The target is a 2Fe-2S ferredoxin-type domain-containing protein from Burkholderiales.

Target sequence: MAAPAARLPAPTPHRLTVLPGGWNLPAAHNQTLLQAARAAGIRLPSSCRNGTCRTCLARLLSGQVAYTIDWPGLLAEEKAEGWILPCVACARSDVVIDAPAASPLLGGC

Starting minibinder: LRRYLRALRLVMFREYRKQGLSDKRIERLAKMHIERIERSEDKVAMALMMMSSFFGGDREAFRAWLRRALQ

Folding the sequences together gives this model.
């Protein structure tokens, strides 16, 4: 009896902290950081949402991410320096990101 | 395909320079994206998707730019 496709319960959501704005939001294991922010009413920069244009580029200050695609538009040294693409990155721990262009969805002044 | 790849390089250099990337880094990113396109089943569709990513969903602006870039 081969193991059927696992329908594991979702892990407890991680915490996404967005600086300098100071938002602290849940981020499920299978949500991108962009999706998690939008669900909590926070707009992060985005355009293509496929990892190419780099509009969503942010700095990972702490924590770990994994990508939903095999070829995010980042160089290896950029990843080592902490650069991430929240539109295609999912939290693998609690994460803190530097995203100075983040804003509430309905109040953008 | 070669004309599409040339056009993709043009838009990547234009747009990534605006983001402050050095030409050396842009060349490496372009090479990485082109290698991904060359591995795909529909190379033209992948190239078009990547190029269109720089136009913020403005399909008319993308198409106008592409016509000029392919000449």
């Amino acid at each position: 009896m081969a193991a059927p496709a696992a329908r594991l319960p979702a892990p407890t959501p991680h915490r996404l902290t967005v600086l300098p704005g100071g938002w602290n939001l849940p981020a499920a294991h299978n949500q991108t950081l962009l999706q998690a922010a939008r669900a909590a009413g926070i707009r992060l920069p985005s355009s293509c949402r496929n990892g190419t244009c780099r509009t969503c580029l942010a700095r990972l200050l702490s924590g770990q991410v994994a990508y939903t695609i095999d070829w995010p538009g980042l160089l290896a040294e950029e990843k080592a320096e902490g650069w991430i693409l929240p539109c295609v990155a999912c939290a693998r721990s609690d994460v803190v990101i530097d995203a100075p262009a983040a804003s509430p969805l309905l109040g953008g002044c | 395909l070669r004309r599409y790849l040339r056009a993709l390089r043009l838009v990547m250099f234009r747009e990534y320079r605006k983001q402050g990337l050095s030409d050396k880094r842009i060349e490496r990113l372009a090479k990485m994206h082109i290698e991904r396109i060359e591995r795909s089943e529909d190379k033209v569709a992948m190239a078009l998707m990547m190029m269109s990513s720089f136009f913020g969903g403005d399909r008319e602006a993308f198409r106008a730019w592409l016509r000029r870039a392919l000449q």

All structures and effects described here come from a structure prediction model, not from measurement, and real binding may differ.

## Trial 1: L21W and M49Q

The first template, meaning the best design so far, is the starting minibinder. Its L21 sits in a loop against the target's R54, and M49, in helix 3, touches the target's N50. Together, L21W and M49Q are predicted to be harmful. The model cannot place this variant reliably, so there are no contacts to interpret, and either mutation could be responsible.

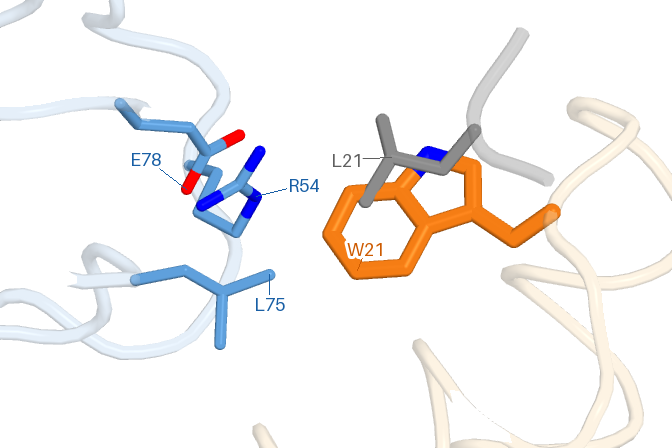
L21W near the target's R54, L75 and E78, with the old side chain in gray, the new one in orange and target residues in blue. Here and below, any dashes link polar atoms that lie close in one sampled model; a bond that most other predictions lack is treated as absent in the text.

## Trial 2: L21H

This time the leucine beside the target's R54 becomes histidine, with no other change. The variant ranks about level with the template, which stays. H21 still lies against R54 and adds a hydrogen bond to it. Elsewhere, small gains and losses of contact may cancel out.

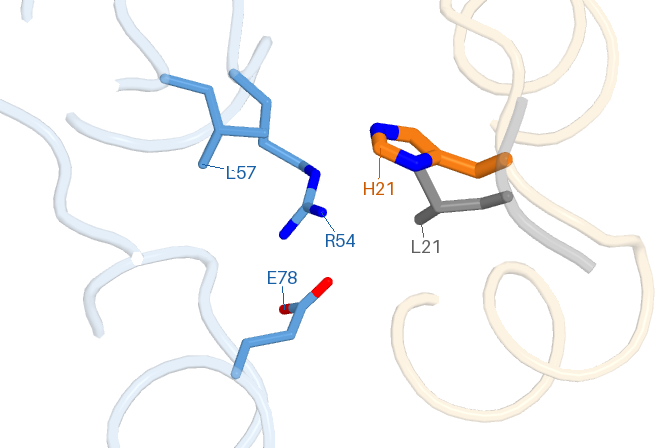
L21H with the target's R54, L57 and E78.

## Trial 3: K24D

K24, in helix 2 of the binder, has no lasting contact with the target. Reversing its charge is predicted to be harmless, though no improvement, and the lysine is kept. D24 does not engage the target either, which probably explains the indifference.

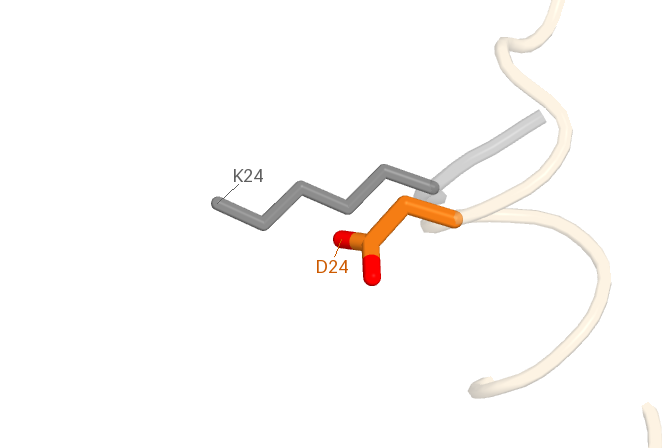
K24D, with no target residue close enough to be drawn.

## Trial 4: H33Y

H33, also in helix 2, only grazes the target's T52 and G73. With tyrosine here, the design comes out far ahead in the prediction and becomes the template.

Y33 lies against the target's T52, W71 and G73 and hydrogen bonds to the backbone of G51, W71 and G73. The longer side chain seems to fill a space that histidine hardly reaches, with a ring for packing and a hydroxyl for the exposed backbone. Nearby, the binder's R36 gains a salt bridge to the target's D70, and M49 shifts from the target's N50 to W71.

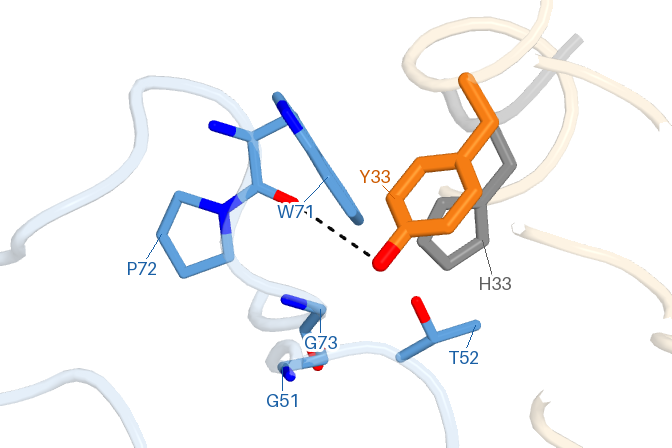
H33Y among the target's G51, T52, W71, P72 and G73.

## Trial 5: Q19M

In helix 1, Q19 hydrogen bonds to the target's R54 and to the backbone of C53. Methionine leaves the ranking essentially unchanged, so glutamine stays. M19 gives up those bonds and rests against R54 instead. Nonpolar contact with the arginine's long side chain may be a fair trade for the polar interactions.

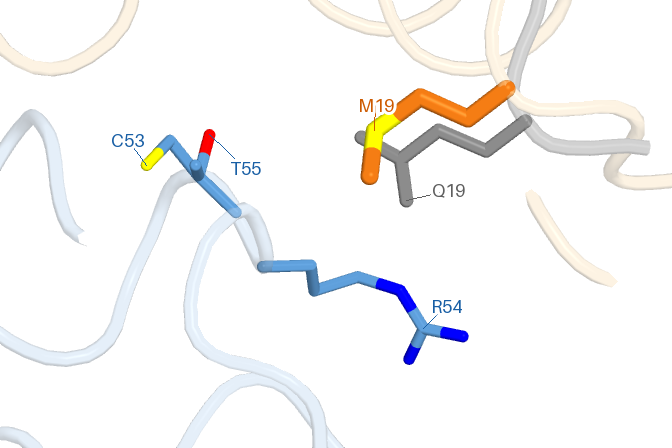
Q19M beside the target's C53, R54 and T55.

## Trial 6: Y16S and F54Y

Y16, in helix 1, hydrogen bonds to the backbone of the target's T52 and leans on R54. The binder's F54, in helix 3, covers the target's T52 and C53. The pair of mutations is predicted to be helpful, and both enter the template.

S16 has no steady hold on the target, while Y54 keeps the phenylalanine's contacts. The binder's M50 gains contact with T52, and Y33 now bonds to the T52 backbone, letting go of the backbone of W71 and G73. Removing the large ring at 16 may let the others settle around T52, but neither mutation can be credited alone.

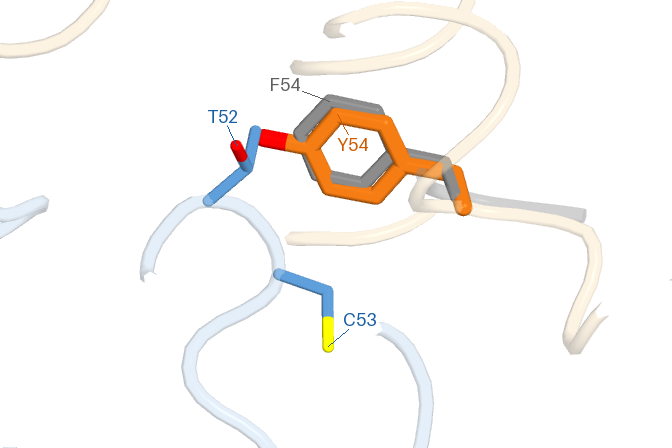
F54Y against the target's T52 and C53.

## Trial 7: R36Y and Y54F

R36, in helix 2, lies along the target's D70 and W71 and forms a salt bridge with D70. The binder's Y54, here returned to phenylalanine, touches the target's T52 and C53. This variant ranks far lower than the template.

Both new rings touch the same residues as their predecessors, but Y36 has no charge to offer D70. The binder's R39 also loses its salt bridge to D70, and R25 its bridge to the target's E77. Lost charge pairing is a plausible cause, although the missing hydroxyl at binder position 54 may contribute.

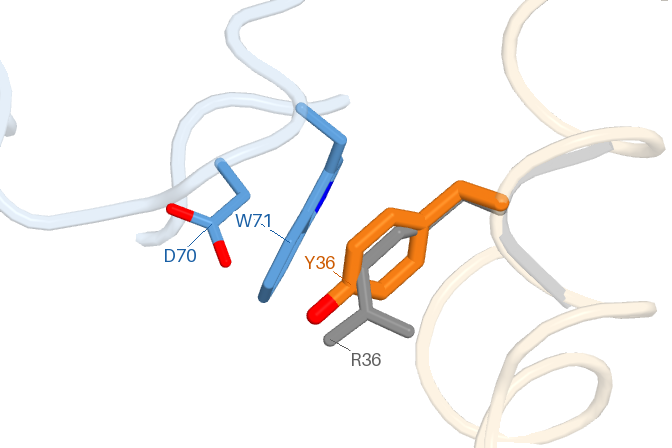
R36Y next to the target's D70 and W71.

## Trial 8: L21W

Tryptophan again replaces the leucine that rests on the target's R54, now as a single mutation. It falls far behind in the prediction. W21 keeps R54 and even reaches the target's L57, but helix 2 loses the salt bridges from R25 to E77 and from R39 to D70, along with L29's contact with L75. The bulky ring may nudge that helix out of position, costing more than it adds.

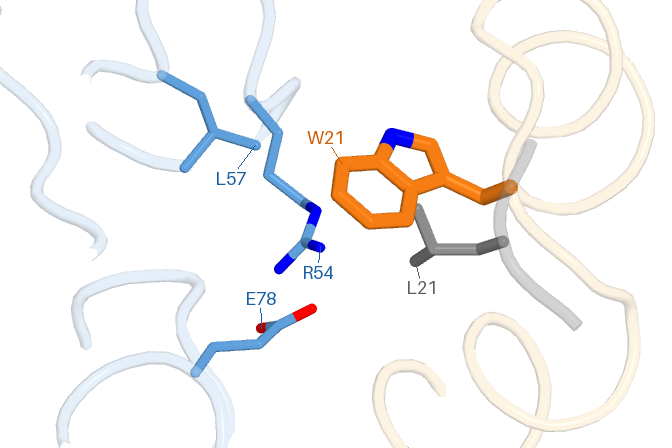
L21W with the target's R54, L57 and E78.

## Trial 9: R36I

Isoleucine replaces the arginine that pairs with the target's D70 and touches W71. The mutation is predicted to be very harmful. I36 retains only W71, the binder's R39 loses its bridge to D70, and Y33 comes away from W71. With no second mutation involved, this suggests that a hydrophobic side chain cannot stand in for a long, positive one here, as the tyrosine in trial 7 also hinted.

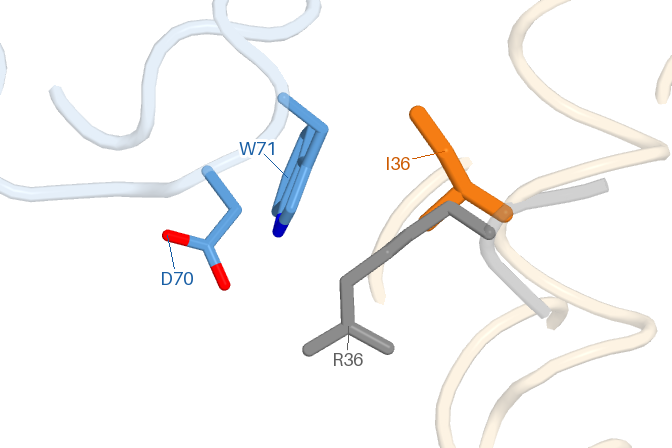
R36I next to the target's D70 and W71.

## Trial 10: R28N and M50R

R28, in helix 2, touches the target's L75 and forms a salt bridge with E77. The binder's M50, in helix 3, sits against the target's T52 and W71. Changing both puts the design far behind the template, with no trustworthy binding arrangement. Asparagine cannot make the salt bridge, and arginine brings a charge to a largely nonpolar contact, so either could be the problem.

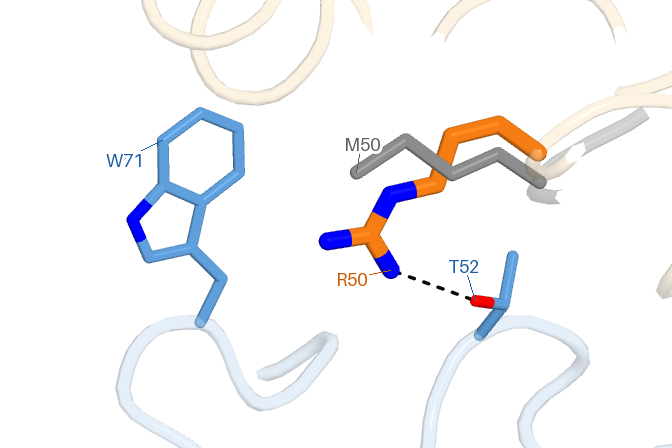
M50R near the target's T52 and W71.

## Trial 11: M49R

The binder's M49 rests on the target's W71. Arginine in its place ranks much lower. R49 only brushes the target's N50 and W71, and the binder's S53 loses its hydrogen bond to N50. Arginine can stack on tryptophan, but here it seems a poor substitute for the flexible, nonpolar methionine.

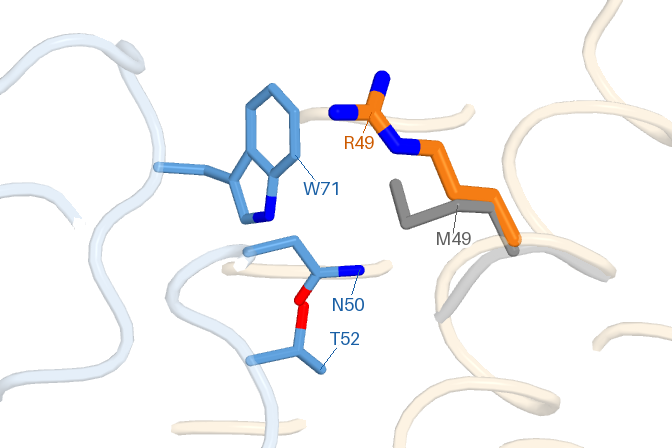
M49R with the target's N50, T52 and W71.

## Trial 12: L21Q

L21, the loop residue against the target's R54, now becomes glutamine. The prediction puts this variant far behind. Q21 hydrogen bonds to R54 but no longer lies snugly against it, and the binder's R25 loses its bridge to the target's E77. Histidine, on an earlier template, made a hydrogen bond while keeping the packing. The position therefore seems to need close contact with R54, without the bulk of tryptophan.

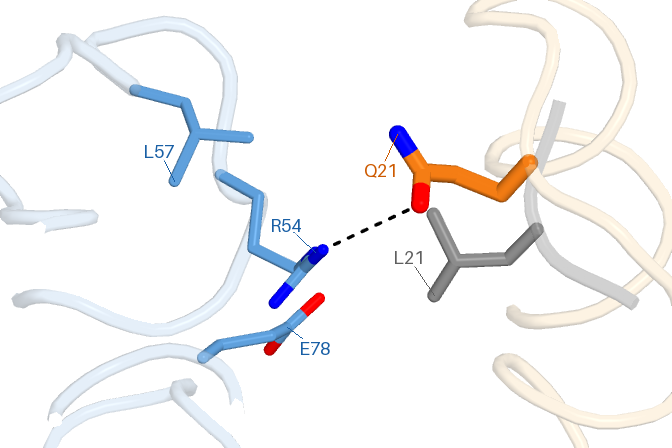
L21Q with the target's R54, L57 and E78.

## Trial 13: Y33D and S53L

Y33 touches the target's T52, W71 and G73 and bonds to the T52 backbone. The binder's S53, in helix 3, sits against the target's C48 and T52 and hydrogen bonds to N50. The combination is predicted to be strongly harmful, and the binder's placement becomes uncertain. Aspartate removes the ring, while leucine removes a hydroxyl and may crowd the target loop. Their effects cannot be separated.

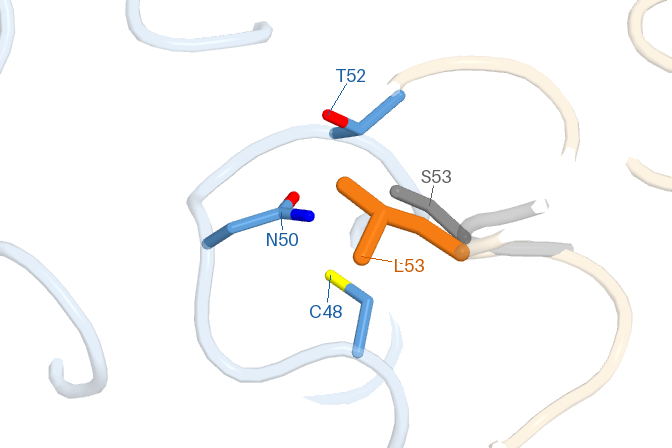
S53L near the target's C48, N50 and T52, with the variant laid onto the earlier design's pose.

## Trial 14: Y33N

Here the only change is to the tyrosine that spans the target's T52, W71 and G73. Asparagine ranks far lower, and the model finds no dependable way to seat the binder. Although asparagine can form hydrogen bonds, it is probably too short to bridge these residues, and it offers little surface for packing.

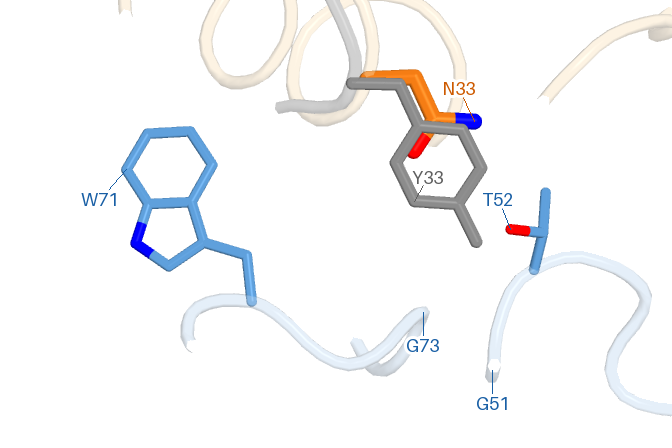
Y33N among the target's G51, T52, W71 and G73.

## Trial 15: R25N and R28K

Both of these helix 2 arginines touch the target's L75. R25 forms salt bridges with E77 and E78, and R28 with E77. The double mutant comes out behind in the prediction. K28 preserves the contacts of R28, whereas N25 keeps L75 but loses both glutamates. That makes the missing charge at 25 the likelier cause, though it is not tested alone.

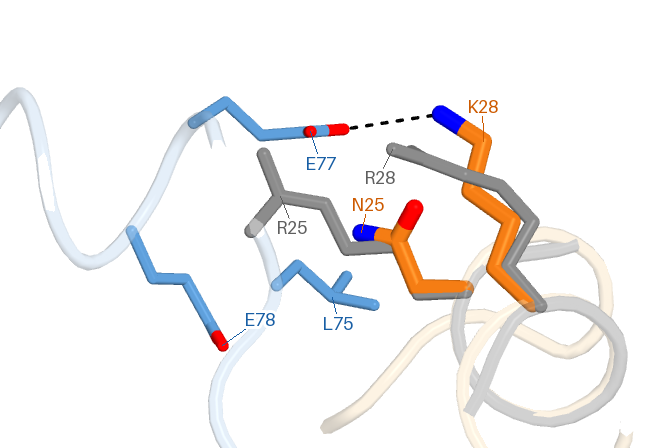
R25N and R28K facing the target's L75, E77 and E78.

## Trial 16: L1S

L1, at the binder's N-terminus, makes no consistent contact with the target. With serine there, the design ranks far higher and becomes the template. S1 stays clear of the target too, and the contacts do not explain the gain. Serine often caps the start of a helix, so an effect on the binder's own fold is possible.

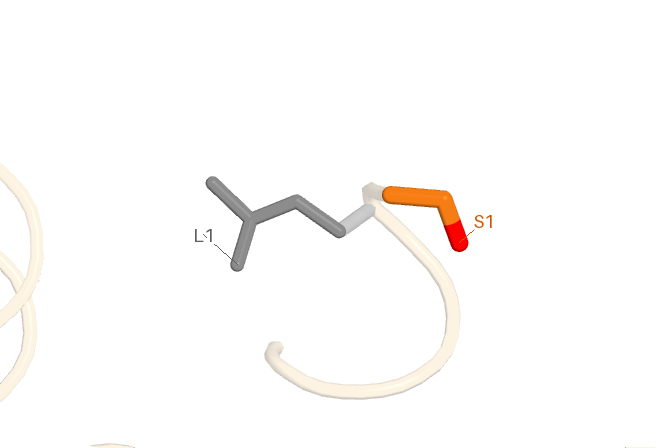
L1S, with no target residue near enough to be drawn.

## Trial 17: L21K and Y33H

L21 lies against the target's R54, and Y33, here returned to histidine, contacts T52, W71 and G73. These mutations together are predicted to be very harmful, leaving the complex poorly defined. Histidine presumably undoes the gain from trial 4, and lysine would put a positive charge beside R54. The trial does not show how much each matters.

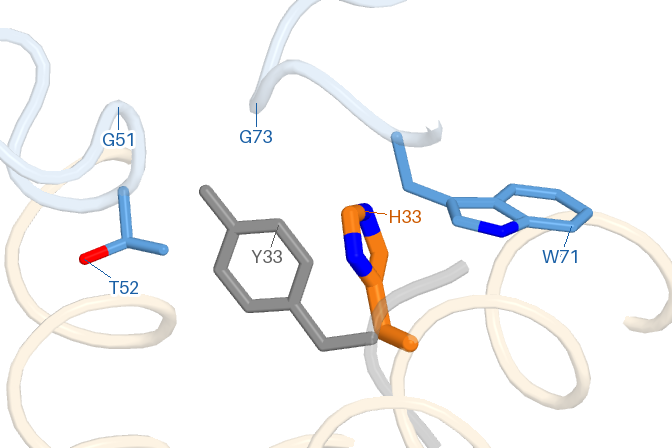
Y33H among the target's G51, T52, W71 and G73.

## Trial 18: R39E and M50A

R39, in helix 2, forms a salt bridge with the target's D70, and the binder's M50 touches T52 and W71. The variant lands far behind the template, and the model is unsure where it sits. Glutamate would be expected to repel D70, and alanine could leave a gap where methionine was. One or both may account for the drop.

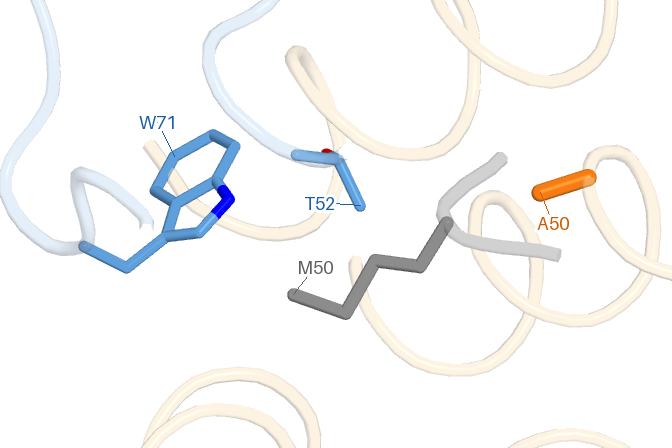
M50A near the target's T52 and W71, with the variant laid onto the earlier design's pose.

## Trial 19: R25W and Y33E

R25 touches the target's L75 and pairs with E77 and E78, while Y33 fits against T52, W71 and G73. Replacing both ranks far lower and yields no reliable complex. Tryptophan cannot form the salt bridges, and glutamate trades the ring for a negative charge. Every replacement of Y33 has fared badly, so that mutation may be enough, but R25W could add to the loss.

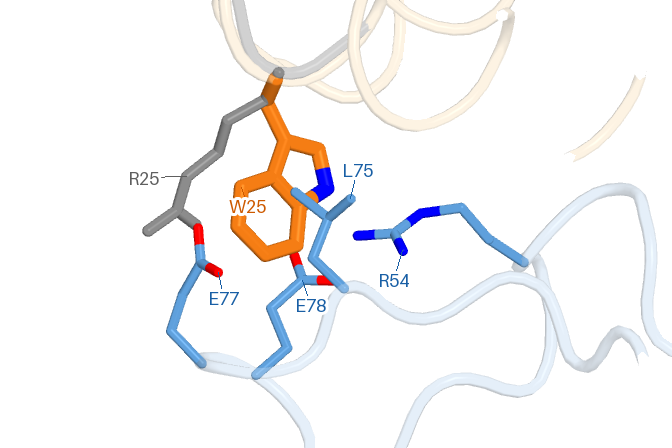
R25W near the target's R54, L75, E77 and E78, with the variant laid onto the earlier design's pose.

## The best design and what the target wants

The best design is the template from trial 16, carrying L1S, Y16S, H33Y and F54Y. It ranks far higher than the starting minibinder, and its interface is predicted with confidence.

Final sequence: SRRYLRALRLVMFRESRKQGLSDKRIERLAKMYIERIERSEDKVAMALMMMSSYFGGDREAFRAWLRRALQ

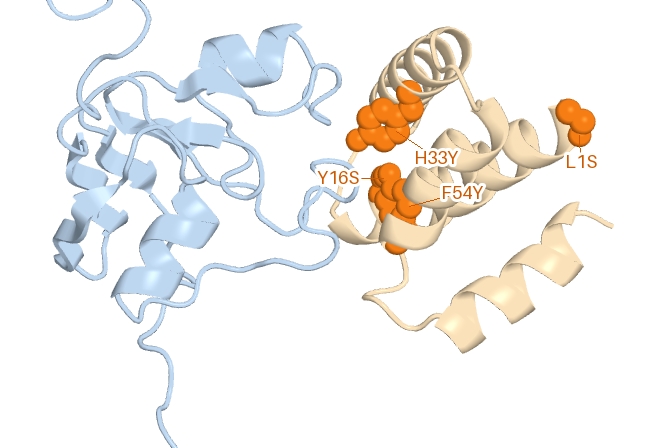
The final complex, with the target in pale blue, the binder in pale orange and the side chains that differ from the start as orange spheres.

Above all, the predictions favor tyrosine at binder position 33, where it spans the target's T52, W71 and G73 and bonds to the backbone. They also favor positive side chains along helix 2, with R36 and R39 facing the target's D70, and R25 and R28 facing its E77 and E78 patch. The evidence is clearest for R36, since the others change only in pairs. Between them, the binder's L29 covers the target's G73 and L75.

On helix 3, the preferred design has methionines at 49 and 50 against the target's W71, a small S53 bonding to its N50, and Y54 over its T52 and C53. Of these, only position 49 is changed alone. Beside the target's R54, binder position 21 appears to need a medium-sized side chain that packs well, such as leucine or perhaps histidine. Positions 19 and 24 tolerate the substitutions tried. Serine is favored at position 1 for reasons the interface does not reveal, and at 16 together with Y54.

The predictions argue against shorter or acidic residues at 33, removing the positive charges on helix 2, arginine at 49, and tryptophan or glutamine at 21.